Side-chain edits in a nanobody against a Nitriliruptor sigma factor

The starting design is a 112-residue nanobody that sits against helices and nearby loops of a Nitriliruptor sigma factor, using all three CDRs and part of its framework. The structures and the effects on binding described here are all computed predictions, not measurements.

Target sequence: MSRQEDRNDELLIAVGAGDHQALTILYGHVAGIVYANILRALHDGSRADTVTEEAFFEVWRRASRFDPSRTPAVIWILDLAHQLAAEHNRYDDARAAARPQGPGGGPQEPDDGPKEPGDGRRTTSASV

Starting design: EVQLVESGGGLVQAGGSLRLSCVASGITISGRNMAWYRQPPGNERDWVATILPDGTYYADSVKGRFTVSRDNAKNTLYLQMNSLEPEDTATYYCWDLDSRIWGQGTLVTVSS

Computed backbone of the complex, before any changes:
Amino acid sequence: MSRQEDRNDELLIAVGAGDHQALTILYGHVAGIVYANILRALHDGSRADTVTEEAFFEVWRRASRFDPSRTPAVIWILDLAHQLAAEHNRYDDARAAARPQGPGGGPQEPDDGPKEPGDGRRTTSASV
Amino acid sequence: EVQLVESGGGLVQAGGSLRLSCVASGITISGRNMAWYRQPPGNERDWVATILPDGTYYADSVKGRFTVSRDNAKNTLYLQMNSLEPEDTATYYCWDLDSRIWGQGTLVTVSS
Repeated sequence: MSRQEDRNDELLIAVGAGDHQALTILYGHVAGIVYANILRALHDGSRADTVTEEAFFEVWRRASRFDPSRTPAVIWILDLAHQLAAEHNRYDDARAAARPQGPGGGPQEPDDGPKEPGDGRRTTSASV
Repeated sequence: EVQLVESGGGLVQAGGSLRLSCVASGITISGRNMAWYRQPPGNERDWVATILPDGTYYADSVKGRFTVSRDNAKNTLYLQMNSLEPEDTATYYCWDLDSRIWGQGTLVTVSS
């Protein structure tokens, strides 16, 4: 891991303690990497922007649960962003399946993720 | 359909090495965020390593001993595990961050 990631860990801990300036700095460090990876997942720049912004809103809400001994901050944030991206895809698939056109796919297995960045909800999924 | 199939686990003596493979189908792993996790017997699943297009990240407990890599031509993610210790005993899982799909796991047992 790089020294930048040690600094990101410290920033995320500070965000969990209510430090707005730390959030601004952390956003500057990692939002680009988050956006780039979410863009690859969604293939849509507008949706990737939305998910990236939602991810940092959730970072603010959940940062007090961050444990740097378990994962680095950048990985914690990226997993949260991918979780939100997956929710966007399921929402779009459900809307598509509700219209008179071909189905999106069969039942999906539940996926709870190996480590929840925050208050994880159990996801009962019928299809993926 | 996205599927991840891990292989390469087995019984190995402490100090030994193993190379785990995760063959993907239904996705192309090039440029994707992928990870290895492990679940020791009777314990929760722990993060091991993540590979991004821009770099790799490792848990402190495996740093310097484990290396994650991918072979895009074979659509396969690898975990090279060297200097294995009994504490590395676990079922190892491949994870694709985008599809949020786990493989079925491959058991690694390290005996002293």

Numbering is sequential along each chain. In CDR1, Gly31 hydrogen bonds through its backbone to target Arg40, and Asn33 bonds to target Asn37 and His82. Binder Trp47, Thr50 and Tyr57 gather around target Ile75, while binder Asp46 pairs with target Arg70. In CDR3, Leu97 rests on target His82 and Arg100 forms a salt bridge with target Asp79. Each candidate is compared with the template, the best design so far, from which it is made.

With I101P, predicted binding weakens sharply. Binder Ile101 in CDR3 has no lasting target contact, and the candidate cannot be placed reliably, so contacts do not explain the result. Proline may distort the backbone beside binder Arg100.

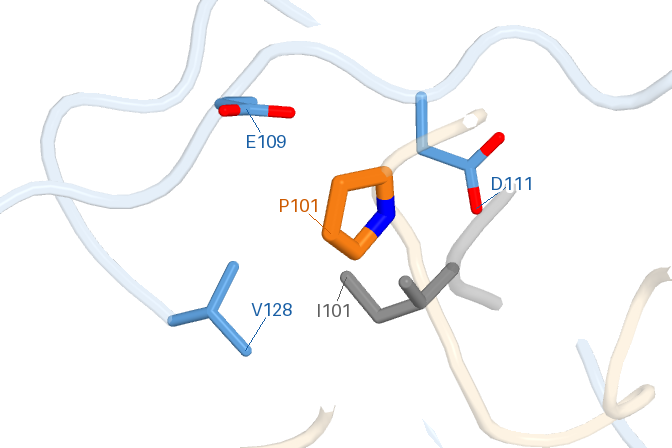
I101P is overlaid on the earlier pose near target Glu109, Asp111 and Val128, with the old side chain gray, the new one orange and target residues blue. Throughout, dashed lines are the polar contacts of just the one model drawn; a bond that most other predictions lack is treated as absent in the text.

L97V, placed in the template, seems strongly unfavorable to modelled binding. Binder Leu97 lies against target His82, whereas the valine candidate has no dependable pose. The shorter side chain may fail to reach the helix, and the starting design remains the template.

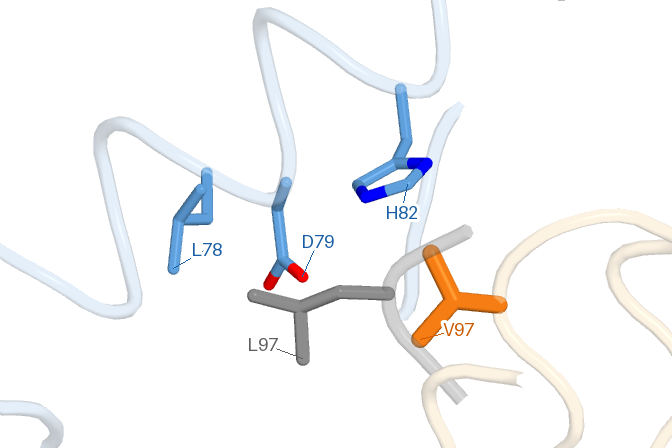
L97V is shown with target Leu78, Asp79 and His82.

For D54E, the predicted binding outlook is positive. Asp54 in CDR2 only grazes target Ile33, but glutamate packs against it, hydrogen bonds to target Asn37 and forms a salt bridge with target Arg40. The extra methylene probably brings the carboxylate within reach of these partners. The pose shifts, adding a backbone hydrogen bond between binder Arg45 and target Arg70, and this candidate becomes the template.

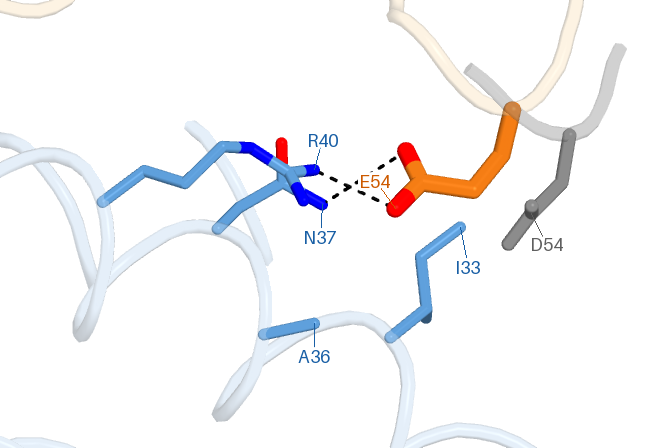
D54E is shown with target Ile33, Asn37 and Arg40.

Relative to the template, N33T is predicted to favor complex formation strongly. Binder Thr33 keeps the hydrogen bond to target Asn37 but drops the one to His82, and in the shifted pose binder Leu52 meets target Ile33. The more compact side chain may allow a better seating that outweighs the lost bond. The edit is carried forward.

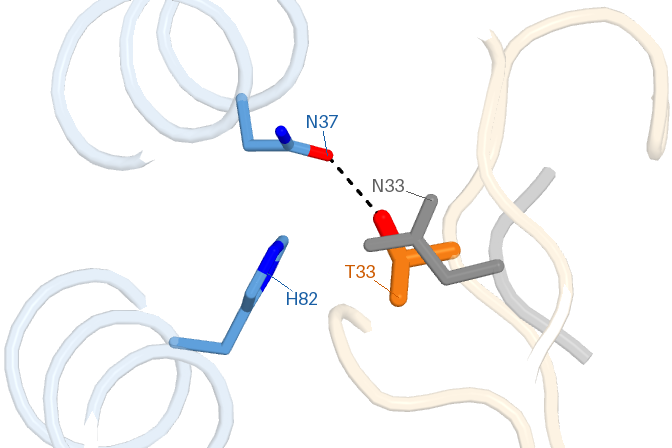
N33T is shown with target Asn37 and His82.

With T33L and L97F together, predicted binding improves. Binder position 33 trades its hydrogen bond to target Asn37 for packing against target Leu78 and His82. Binder Phe97 retains the His82 contact and extends to target Ile75 and Asp79. Larger nonpolar groups plausibly cover this helix more fully, though neither edit can be credited alone. Both enter the template.

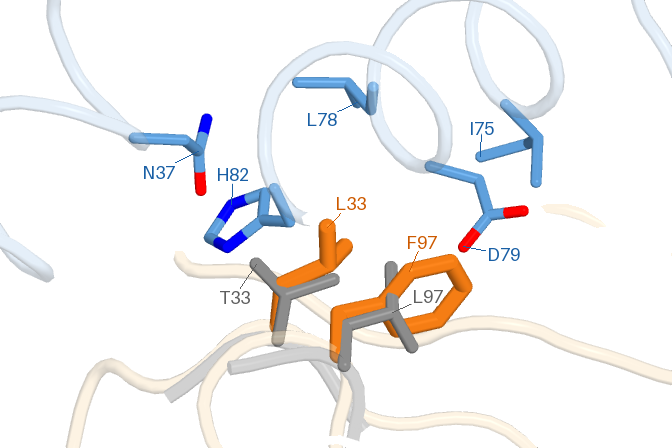
T33L and L97F are shown with target Asn37, Ile75, Leu78, Asp79 and His82.

In this template, T50F appears highly unfavorable to computed binding. Thr50 in CDR2 touches target Ile75, and phenylalanine adds target Pro72. However, the pose moves: binder Leu33 leaves target Leu78 and His82 for Ile75, and binder Glu44 loses a salt bridge with target Arg70. The ring seems too bulky to fit without displacing other contacts, and threonine stays.

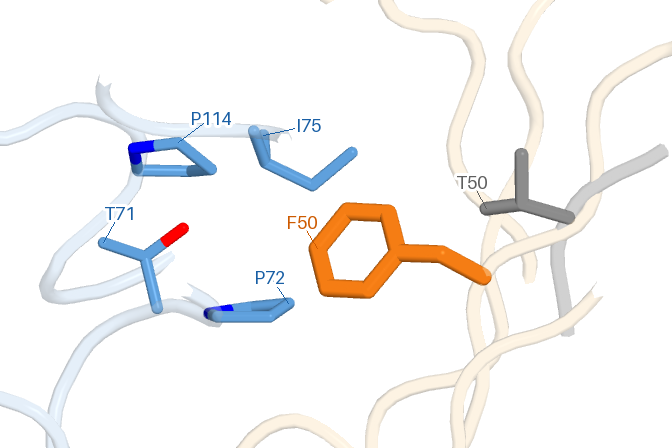
T50F is shown with target Thr71, Pro72 and Ile75.

The predicted binding outlook for R100A is negative. Binder Arg100 holds target Asp79 by a salt bridge and a hydrogen bond to its backbone, and lies along target Gln83 and Ala86. Alanine, lacking both charge and reach, sustains none of this, and the pose shifts.

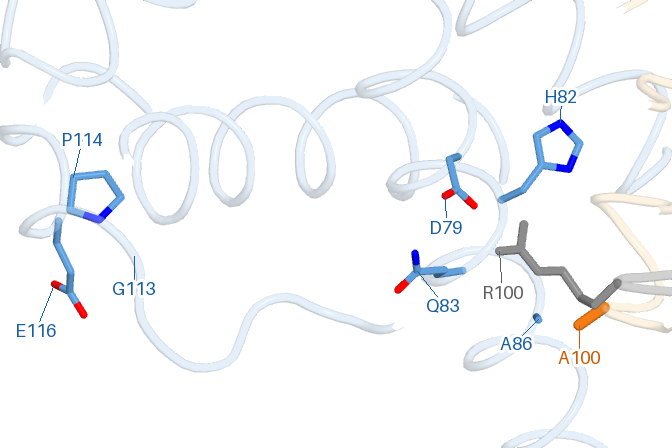
R100A is shown with target Asp79, Gln83 and Ala86.

Compared with the template, E54D is expected to disfavor complex formation. This reversion removes the binder side chain's contacts with target Ile33, Asn37 and Arg40 and alters the pose. Because the charge is unchanged, length is the likely reason, and glutamate is kept.

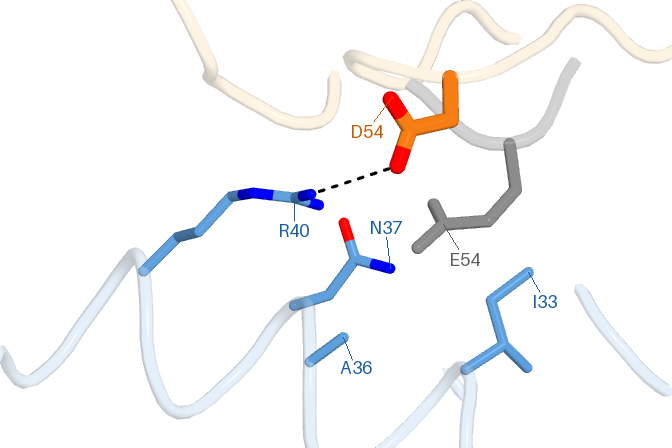
E54D is shown with target Ile33, Asn37 and Arg40.

With F97L and D98S, modelled binding weakens greatly. Binder Phe97 spans target Ile75, Asp79 and His82, while binder Asp98 only brushes target Ala41, His82 and Ala86. The candidate has no trustworthy pose. Loss of the ring is a plausible cause, but the two effects cannot be separated.

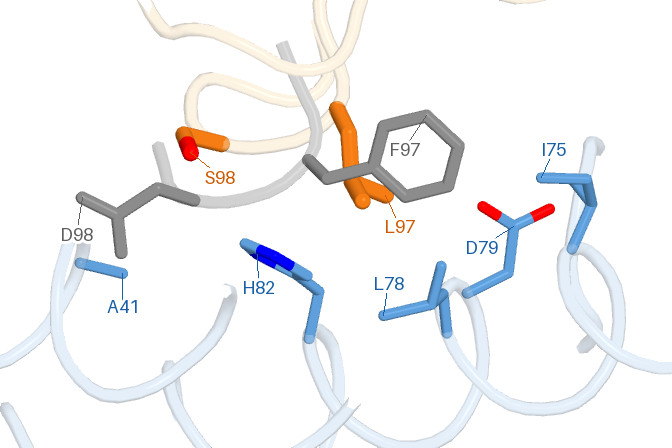
F97L and D98S are shown with target Ala41, Ile75, Asp79 and His82.

W95K and F97H, introduced together, seem very unfavorable to predicted binding. Trp95 in CDR3 makes only glancing contact with target Asp79, on the helix that binder Phe97 covers. More polar replacements could weaken that packing or disturb the loop itself, but the new pose is too uncertain to tell.

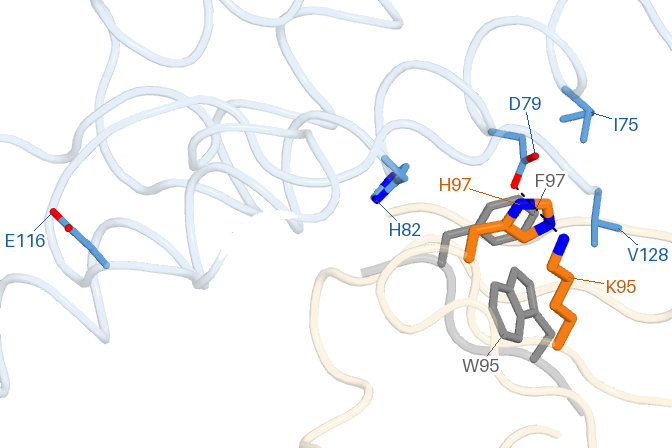
W95K and F97H are shown with target Ile75, Asp79 and His82.

For G31D, the computed binding outlook is neutral. Binder position 31 in CDR1 only skims target Arg40 before and after the edit, although the pose shifts. An acid placed near arginine does not necessarily form a salt bridge, and the template keeps glycine.

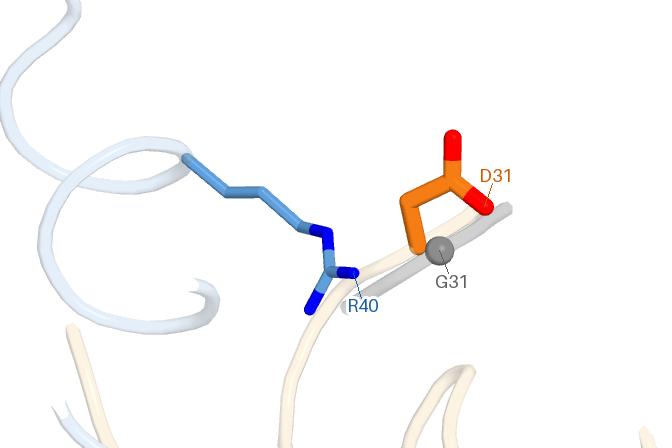
G31D is shown with target Arg40.

Relative to the template, Y58F with F97L is predicted to disfavor complex formation strongly. Tyr58 in CDR2 scarcely reaches target Met1, whereas binder Phe97 lies across target Ile75, Asp79 and His82. No reliable placement emerges. A second large loss involving F97L points toward the ring, though this reversion is not isolated and earlier templates tolerate leucine.

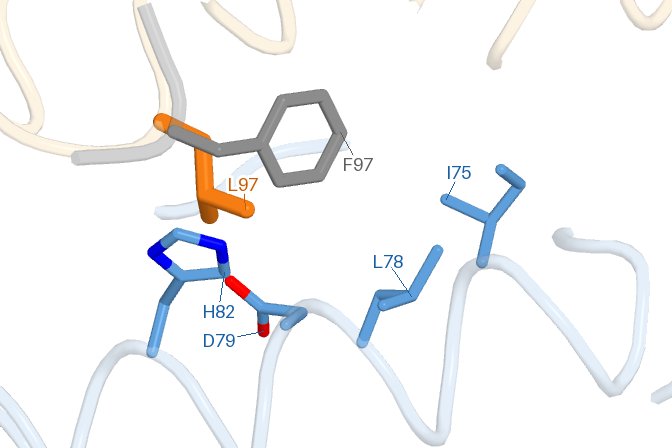
F97L is shown with target Ile75, Leu78, Asp79 and His82.

With P53G, predicted binding falls steeply. Pro53 in CDR2 rests against target Arg40, a contact glycine does not maintain. As the pose changes, binder Glu54 loses target Ile33 and Asn37, and binder Leu33 loses target His82. The rigid proline probably shapes the loop so that its neighbor can engage.

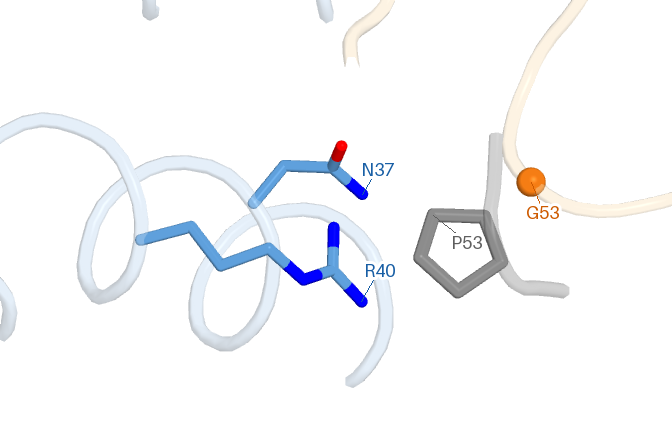
P53G is shown with target Asn37 and Arg40.

Placed in the template, R100S seems strongly unfavorable to modelled binding. The binder arginine's contacts with target Asp79, Gln83 and Ala86 disappear, and the pose moves. A short hydroxyl side chain apparently cannot replace a long cationic one.

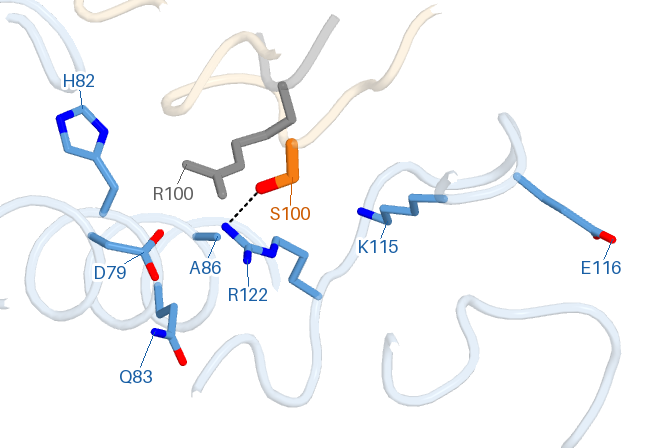
R100S is shown with target Asp79, Gln83 and Ala86.

For L52P with E54D, the predicted binding outlook is negative. Both CDR2 positions release target Ile33, and position 54 also loses target Asn37 and Arg40. The shifted pose restores the backbone hydrogen bond from binder Gly31 to target Arg40, apparently without compensating. E54D is unfavorable alone, so the proline's contribution is unclear.

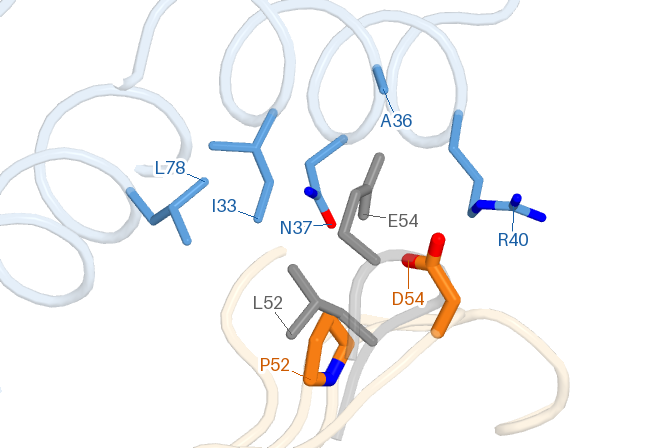
L52P and E54D are shown with target Ile33, Asn37, Arg40 and Leu78.

Against the template, R100G is expected to disfavor complex formation. Glycine gives up the binder arginine's hold on target Asp79, Gln83 and Ala86, and the pose shifts. Alanine and serine lose the same contacts, so these do not explain why serine fares worst.

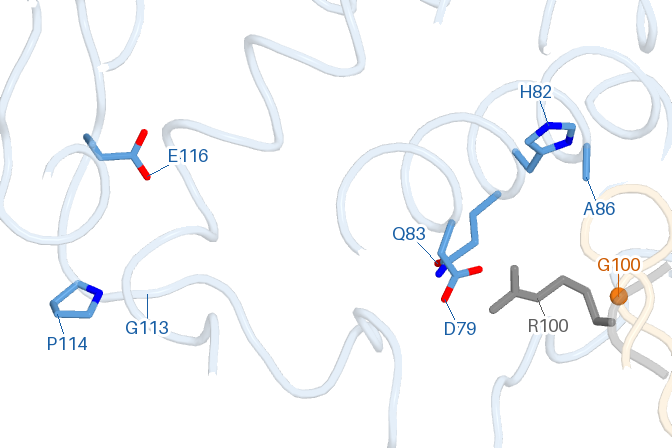
R100G is shown with target Asp79, Gln83 and Ala86.

With E54D and R100S, computed binding weakens severely. The edits replace the binder residues that form salt bridges with target Arg40 and Asp79, and the candidate cannot be positioned with confidence. This agrees with the effect of each edit alone, and the template is unchanged.

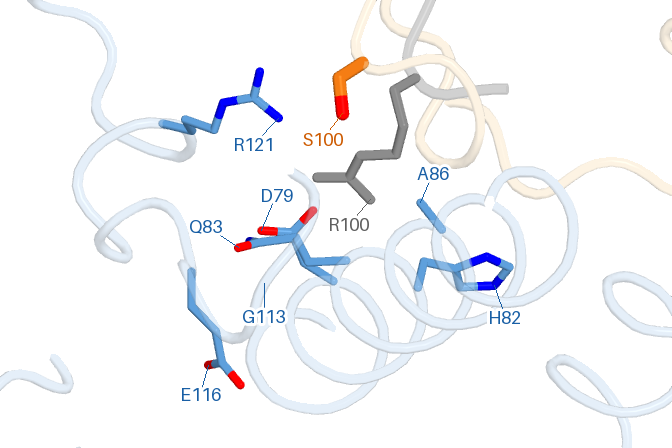
R100S is shown with target Asp79, His82, Gln83 and Ala86.

The best design overall carries N33L, D54E and L97F. Its predicted binding is far better than that of the starting design, and its interface is modelled with confidence.

Final design: EVQLVESGGGLVQAGGSLRLSCVASGITISGRLMAWYRQPPGNERDWVATILPEGTYYADSVKGRFTVSRDNAKNTLYLQMNSLEPEDTATYYCWDFDSRIWGQGTLVTVSS

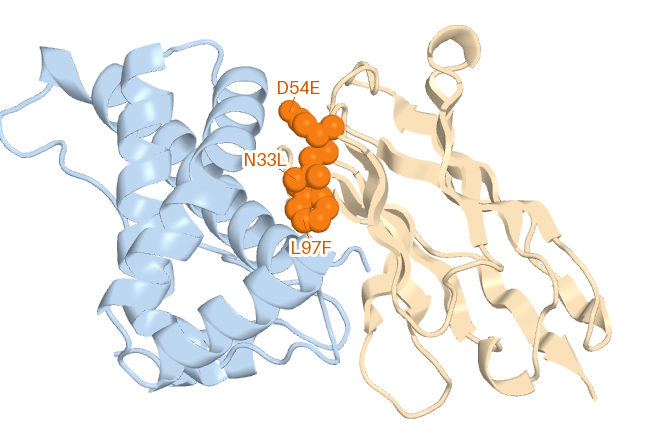
The final complex is shown with the target pale blue, the binder pale orange and the side chains changed by N33L, D54E and L97F as orange spheres.

Against this target, the predictions favor a nonpolar center flanked by long charged side chains. Binder Leu33 and Phe97, favored as a pair, cover the target helix from Ile75 to His82, while binder Trp47, Tyr57 and a small residue, Thr50, surround target Ile75. On one flank, binder position 54 needs the reach of glutamate to engage target Asn37 and Arg40, with binder Leu52 and Pro53 packing alongside. On the other, binder position 100 needs arginine for target Asp79, and framework residues 44 to 46 additionally hold target Arg70. The predictions argue against shortening binder positions 54, 97 or 100, and against a bulky ring at 50, glycine at 53 or proline at 101.